Side-chain substitutions in a minibinder against an ESAT-6-like protein

The target, an ESAT-6-like protein from Streptosporangiaceae: MPDFYKATPGQIKAASGHVVDTAQYIEGLRVSVETTANGLLNTGWLGPAAARFKTAMTNWDNSMRNVRTDLEGIADKMGVNAVVYSAADEDVQAGVGRVESLINVDIK

The starting design, a 71-residue minibinder: SEKEEELERELKEAQKEQAEARKKLRKAKEKEDDEGSDLKLLIKNVDVTGAMMKTNTIAFKKALVKAAKAQ

The two are predicted to dock like this:
Amino acid sequence: MPDFYKATPGQIKAASGHVVDTAQYIEGLRVSVETTANGLLNTGWLGPAAARFKTAMTNWDNSMRNVRTDLEGIADKMGVNAVVYSAADEDVQAGVGRVESLINVDIK
Amino acid sequence: SEKEEELERELKEAQKEQAEARKKLRKAKEKEDDEGSDLKLLIKNVDVTGAMMKTNTIAFKKALVKAAKAQ
């Protein structure tokens, strides 16, 4: 359990939002690989050559989903702590409305 | 072929870096659970995870493109 006696409800809320934003960023990275792979398949990367690397692409995708799930679990614990710490705080979804960092996951 | 083996090795290295980043995140989470820990340190480790995932994603995508061109 984090040291909730030293963290304010607002600090915990902001931190959980940051973790959620990072999980969303990780999802963007996962999608960018999927998009790249699909683009390659559309240009004729097919048959035995593509099949040979398909396992790597599937394993990458699953591992990225697992990292996202790990981050979501961290955010969930912080959200539970924030609720316990401040019964009067009605806005426990810190960071869900932070849109500034979610769009720029375009990696070349 | 030798070229294909090199590209497979590049893909595996990117996946290894991905796994190392996840392991580091899980260790940071366990430390936080055990020690009643510093919120700032947890967030720093989350940021490091994001940065490492960005880097290993770039490497993985580059290896995929190279593999497709080699075919």
């Amino acid at each position: 359990m984090p040291d909730f006696y030293k963290a304010t409800p607002g600090q915990i809320k902001a931190a959980s939002g940051h973790v959620v934003d990072t999980a969303q960023y990780i999802e963007g990275l996962r999608v960018s690989v999927e998009t790249t792979a699909n683009g390659l398949l559309n240009t004729g990367w097919l048959g035995p050559a593509a099949a040979r690397f398909k396992t790597a692409m599937t394993n990458w995708d699953n591992s990225m989903r697992n990292v996202r799930t790990d981050l979501e679990g961290i955010a969930d614990k912080m959200g539970v702590n924030a609720v316990v710490y401040s019964a009067a705080d009605e806005d426990v979804q810190a960071g869900v409305g932070r849109v500034e960092s979610l769009i720029n996951v375009d990696i070349k | 072929s030798e070229k294909e083996e090199e590209l497979e090795r590049e893909l595996k290295e990117a996946q290894k870096e991905q796994a190392e980043a996840r392991k580091k995140l899980r260790k940071a989470k366990e430390k936080e659970d055990d020690e009643g820990s510093d919120l700032k340190l947890l967030i720093k480790n989350v940021d490091v995870t994001g940065a490492m995932m960005k880097t290993n994603t770039i490497a993985f995508k580059k290896a995929l493109v190279k593999a497709a061109k080699a075919q």

The site was a long, mostly hydrophobic helical surface, with target W45 and F53 at one end, W60 near the middle, and A15, I74 and M78 at the other end. The binder's first helix ran past target F53, W60, V67 and I74, forming salt bridges with target R52, D70 and K77. Its second helix came back along target H18, T22, Y25, L29 and V33 to reach W45.

All structures and binding effects here are model predictions, and experiments might show something different. Each mutant was made by substituting binder residues in the current lead, which at first was the starting design.

1. G50M with K61N ranked far worse than the start. In helix 2, M50 lay against target T22 and Y25, which glycine had only grazed, while the shorter N61 kept target V33 but lost S32. Binder V46, M53 and N56 also lost packing, so the cost may have been spread along the helix.

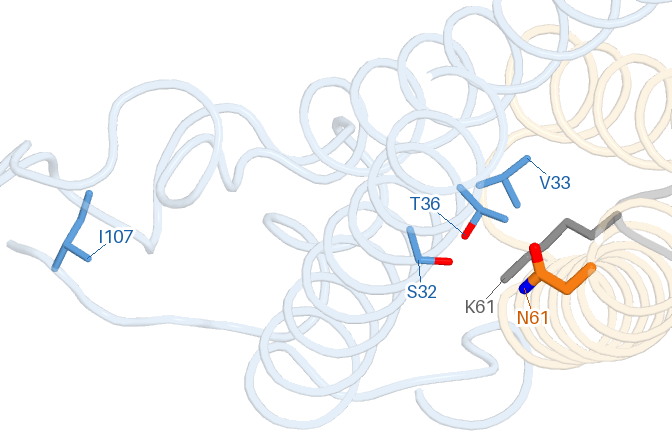
Binder K61N, with the old side chain in gray, the new one in orange, and target S32, V33, T36 and I107 in blue. Dashes in these pictures mark polar contacts in a single prediction; the description keeps to bonds found in a majority of the models.

2. K31E, L39I and T57S together greatly reduced predicted binding. In the lead, L39 had rested on target I12 and A15, and T57 on target L29, whereas K31 had no lasting partner. The mutant could not be placed reliably on the target, so there were no new contacts to explain the drop.

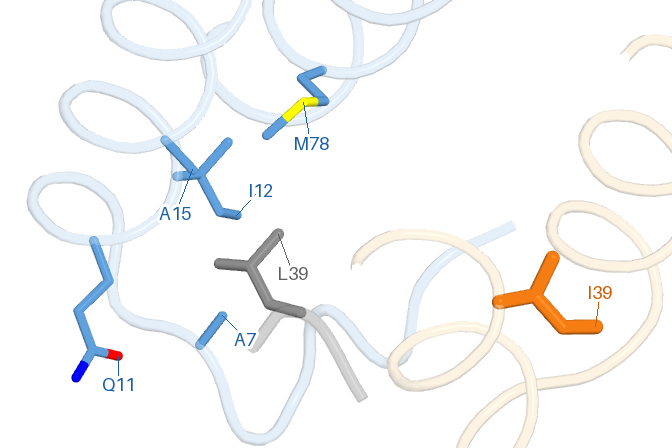
Binder L39I, superimposed on the earlier pose, with target A7, Q11, I12, A15 and M78.

3. The mutant with R22W, F60W and A67L ranked far worse. Binder R22 had paired with target D70, binder F60 had sat among target V33, A56, M57 and W60, and binder A67 had touched target W45 and F53. Losing a salt bridge while adding bulk could have spoiled the fit, but no dependable binding pose emerged to support that idea.

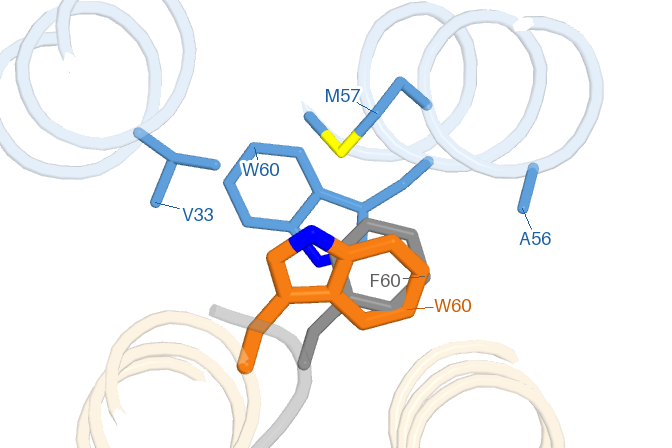
Binder F60W with target V33, A56, M57 and W60.

4. Q15I, E32A and V65M left predicted binding essentially unchanged. In helix 1, I15 gave up glutamine's hydrogen bond to the backbone of target A56 and lay against target A56, N59 and W60, perhaps an even trade. Binder positions 32 and 65 had marginal contact at most, before or after. The starting design remained the lead.

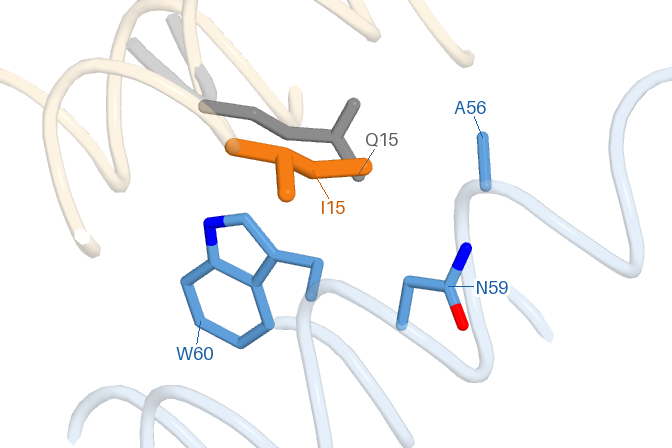
Binder Q15I beside target A56, N59 and W60.

5. G50R with T57A improved predicted binding. R50 lay along target T22 and Y25, a surface that may suit a long side chain whose charged tip can stay in water. The smaller A57 kept its contact with target L29 and also met target W60, while neighbouring binder N56 switched from packing against that tryptophan to hydrogen bonding with it. The salt bridge from binder D33 to target K77 was lost. Neither substitution was tested alone, and both passed into the current lead.

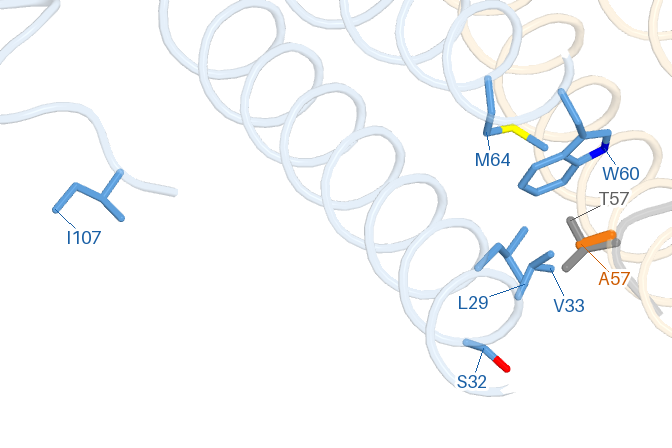
Binder T57A among target L29, S32, V33, W60 and M64.

6. With S37A and R50K, the ranking stayed about the same. K50 covered target T22 and Y25 as arginine had, suggesting that either long, basic residue fits there. In the binder's loop, A37 lost only serine's faint contact with target D3 and A7. The lead kept S37 and R50.

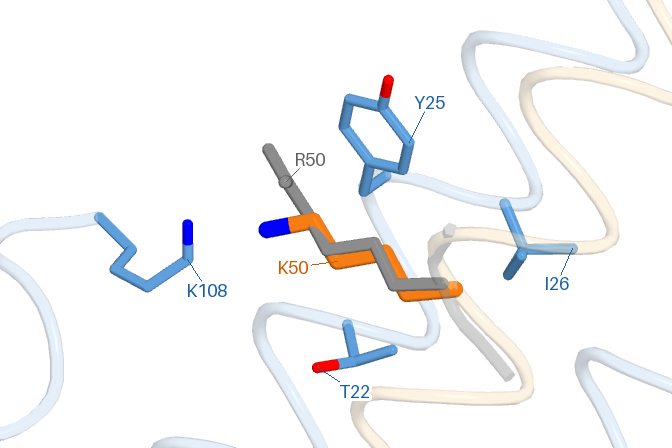
Binder R50K with target T22, Y25, I26 and K108.

7. E35Y plus A68L ranked far worse than the current lead. At the end of helix 1, Y35 found a new contact with target M78. Near the binder's C-terminus, L68 kept target L40 but lost W45, both of which alanine had touched. The binder shifted and its E4 lost the salt bridge to target R52, possibly because added bulk at either end changed how the helices sat.

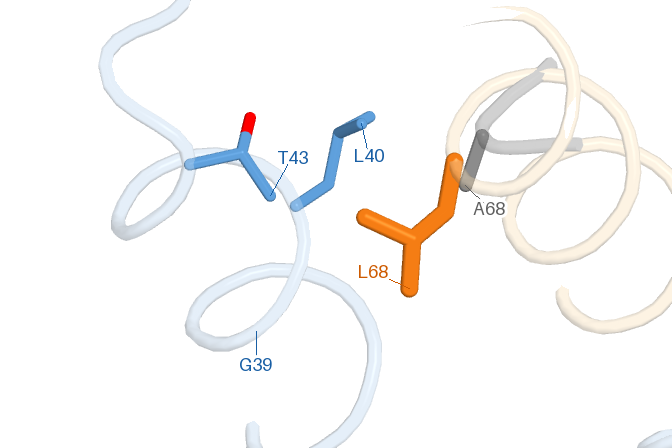
Binder A68L near target G39, L40 and T43, with the old binder superimposed on the new pose.

8. Combining R50F, K54I and A68L sharply reduced predicted binding. Binder R50 and K54 had both leaned on target Y25, and this mutant replaced those flexible, charged side chains with hydrophobic ones. Its position on the target was too uncertain to read contacts from. A68L had now appeared in two poor mutants, which cast suspicion on it without isolating it.

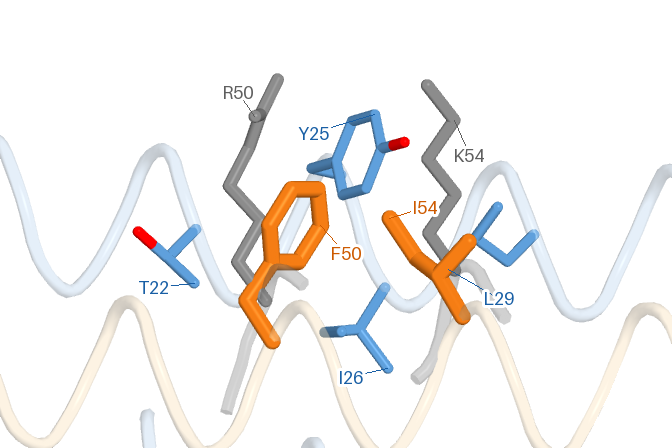
Binder R50F and K54I, superimposed on the earlier pose, with target T22, Y25, I26 and L29.

9. E35V, L42F and N56V gave a far worse ranking. V35 reached target K6, and F42 added target V19 to leucine's contacts with target I74 and M78. V56 still touched target W60, but its side chain could not form asparagine's hydrogen bond. The pose moved, and helix 1 lost contacts with target R52, S63 and N66, which may have outweighed the local gains.

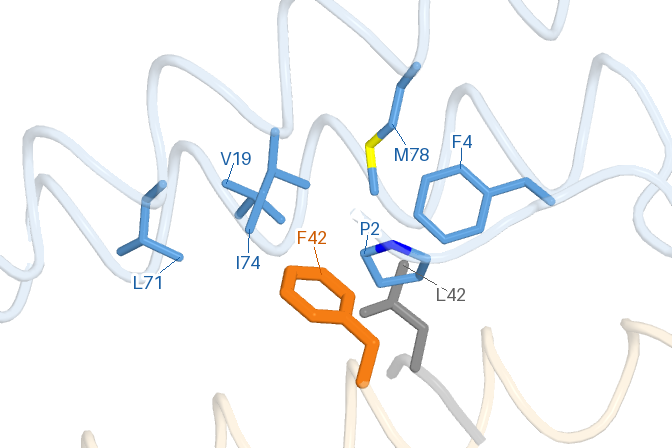
Binder L42F among target F4, V19, L71, I74 and M78.

10. Q18M with L64V reduced predicted binding. M18 kept glutamine's packing against target W60 and S63 and extended to target M64 and V67. Binder V64 touched target A37 instead of M57. Valine is shorter than leucine and less favourable in a helix, so it may have cost more than the methionine offered, though their effects were not separated.

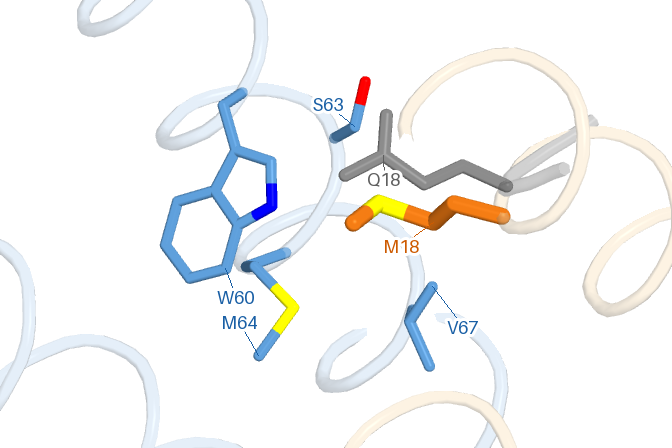
Binder Q18M with target W60, S63, M64 and V67.

11. The N56D and A57L mutant ranked worse. D56 lost the hydrogen bond to target W60 and found no stable replacement, while L57 lay against target L29 and V33 rather than L29 and W60. The binder moved, and its E4 and E8 both lost their salt bridges to target R52. A new charge and extra bulk beside the central tryptophan plausibly disturbed the wider fit.

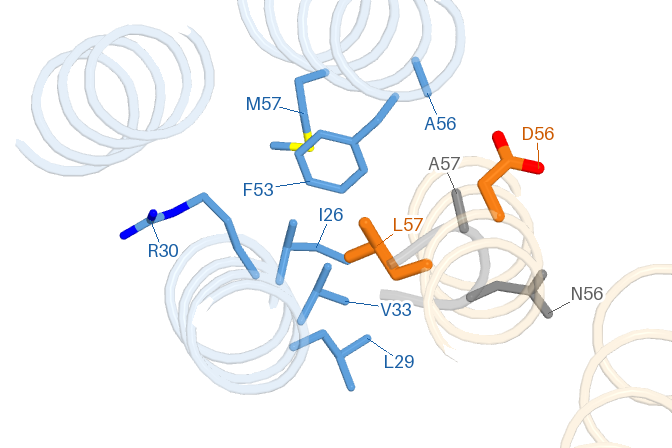
Binder A57L and N56D near target L29, V33, F53 and M57, with the old binder superimposed on the new pose.

12. A14Y together with D47N ranked better. N47 preserved aspartate's hydrogen bond to target H18 without the negative charge, and Y14, like the alanine before it, only brushed target W60. Farther away, binder L64 gained contact with target A37 and binder Q71 bonded to the backbone of target G44. The local contacts did not explain the improvement. Both substitutions were carried forward.

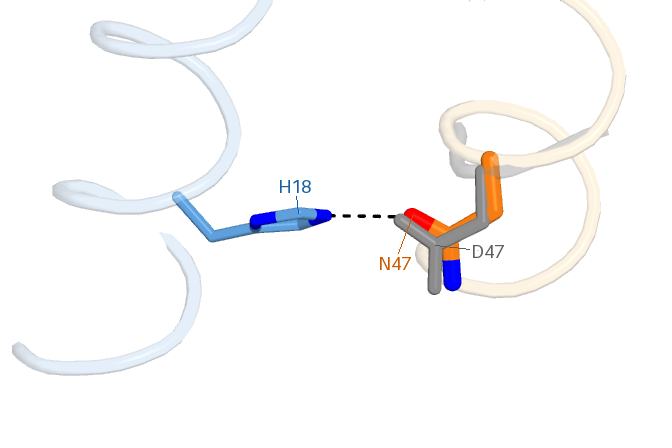
Binder D47N beside target H18.

13. With L42F, N56S and A59E, predicted binding was greatly reduced. F42 added target F4 and V19 to leucine's contacts, S56 retained the hydrogen bond to target W60, and position 59 still had no consistent partner. The visible losses were in helix 1, including the salt bridge from binder E4 to target R52 and the contacts of binder L11 and Q15 with target A56. Which substitution caused them was unclear.

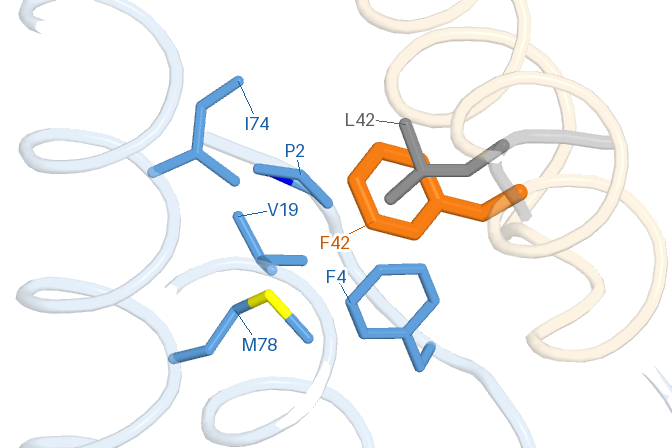
Binder L42F near target F4, V19, I74 and M78, with the old binder superimposed on the new pose.

14. E4I, L42F and A67M improved predicted binding. I4 exchanged glutamate's salt bridge to target R52 and contact with target F53 for packing against target A49. M67 kept alanine's partners, target W45 and F53, and also reached target R52; a flexible methionine may adapt well to those aromatic rings. F42 touched only target I74 this time, and its presence in both better and far worse mutants suggested that the accompanying substitutions mattered. All three joined the current lead.

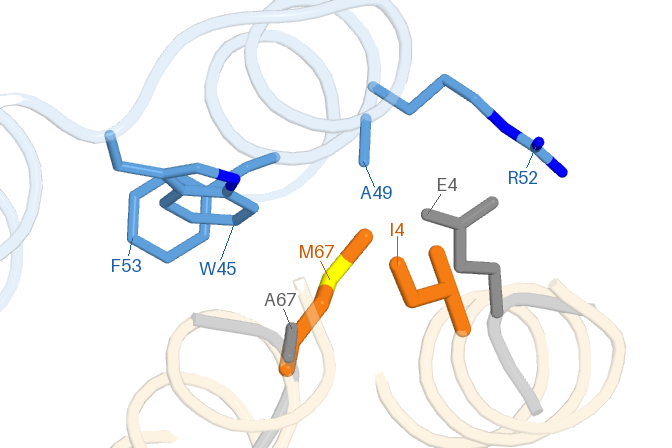
Binder A67M and E4I with target W45, A49, R52 and F53.

15. The mutant carrying I4E, Q18E and L39V ranked far worse. Restoring E4 did not restore its salt bridge, and it only skimmed target A49 and R52. E18 left target W60 and hydrogen bonded to target S63 and the backbone of M64 instead. The shorter V39 kept target A7 but lost Q11, I12 and A15, which probably loosened the start of helix 2.

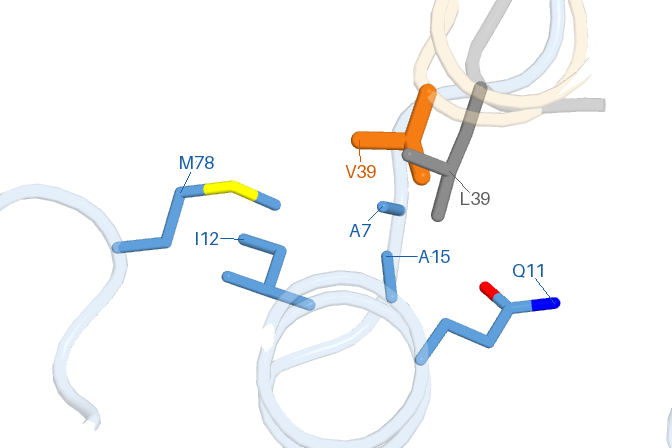
Binder L39V with target A7, Q11, I12, A15 and M78.

16. E8N, Q18E and K61R reduced predicted binding by a large margin. Neutral N8 could not keep the salt bridge to target R52, and R61 held target T36 but lost lysine's contacts with target S32 and V33. The binder changed position, with E18 lying against target I103, away from glutamine's partners, target W60 and S63. As Q18E was shared with the previous mutant, a negative charge there may be unfavourable.

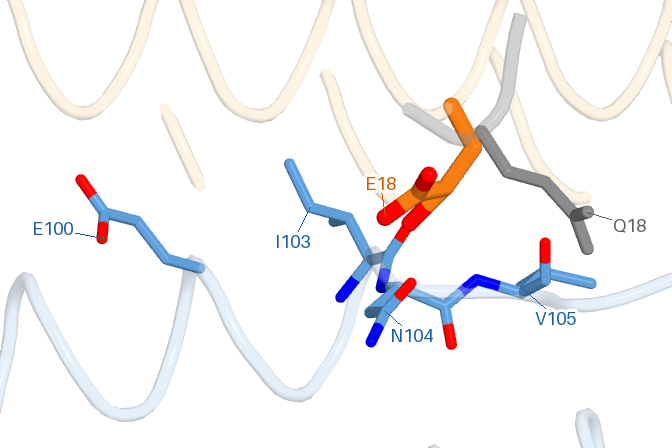
Binder Q18E near target E100, I103, N104 and V105, with the old binder superimposed on the new pose.

The best design overall was mutant 14, which ranked far better than the start and had a confidently predicted interface. It carried E4I, A14Y, L42F, D47N, G50R, T57A and A67M.

Its sequence: SEKIEELERELKEYQKEQAEARKKLRKAKEKEDDEGSDLKLFIKNVNVTRAMMKTNAIAFKKALVKMAKAQ

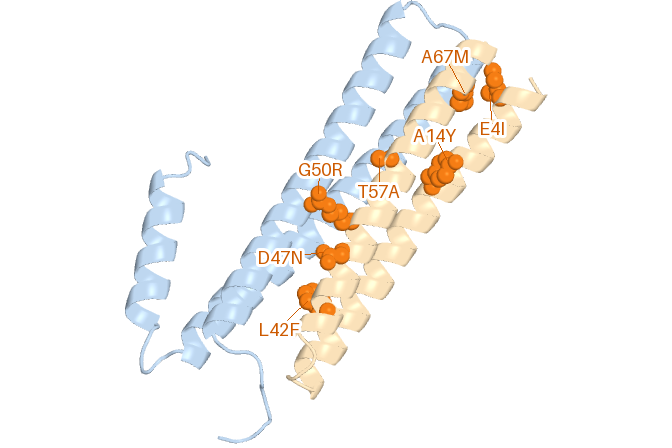
The whole final complex, with the target in pale blue, the binder in pale orange, and side chains that differ from the start as orange spheres.

For this target, the predictions favoured a continuous hydrophobic face with polar partners along its edges. Because substitutions always came in groups, the preferences at single positions are inferences. At the centre, target W60 was surrounded by a small binder A57, an aromatic F60 and the neutral, hydrogen-bonding amides Q18 and N56, with binder M53 on target I26, M64 and V67. At one end, binder L64, a flexible M67 and a small A68 covered the patch around target W45 and F53. At the other, binder L39 and I43 met target A15, and binder L25 and F42 met target I74.

Along the edges, the predictions favoured an acidic binder E8 opposite target R52, a basic R22 opposite target D70, a hydrogen-bonding N47 at target H18, and K61 beside target S32. Arginine or lysine at binder position 50 suited target T22 and Y25. The binder changes to be wary of were leucine at 57 or 68 and replacements of Q18, L39, N56 or K61, all of which appeared only in mutants with reduced predicted binding. Extra local contact was a poor guide by itself, and every mutant that shifted the binder's overall pose ranked worse.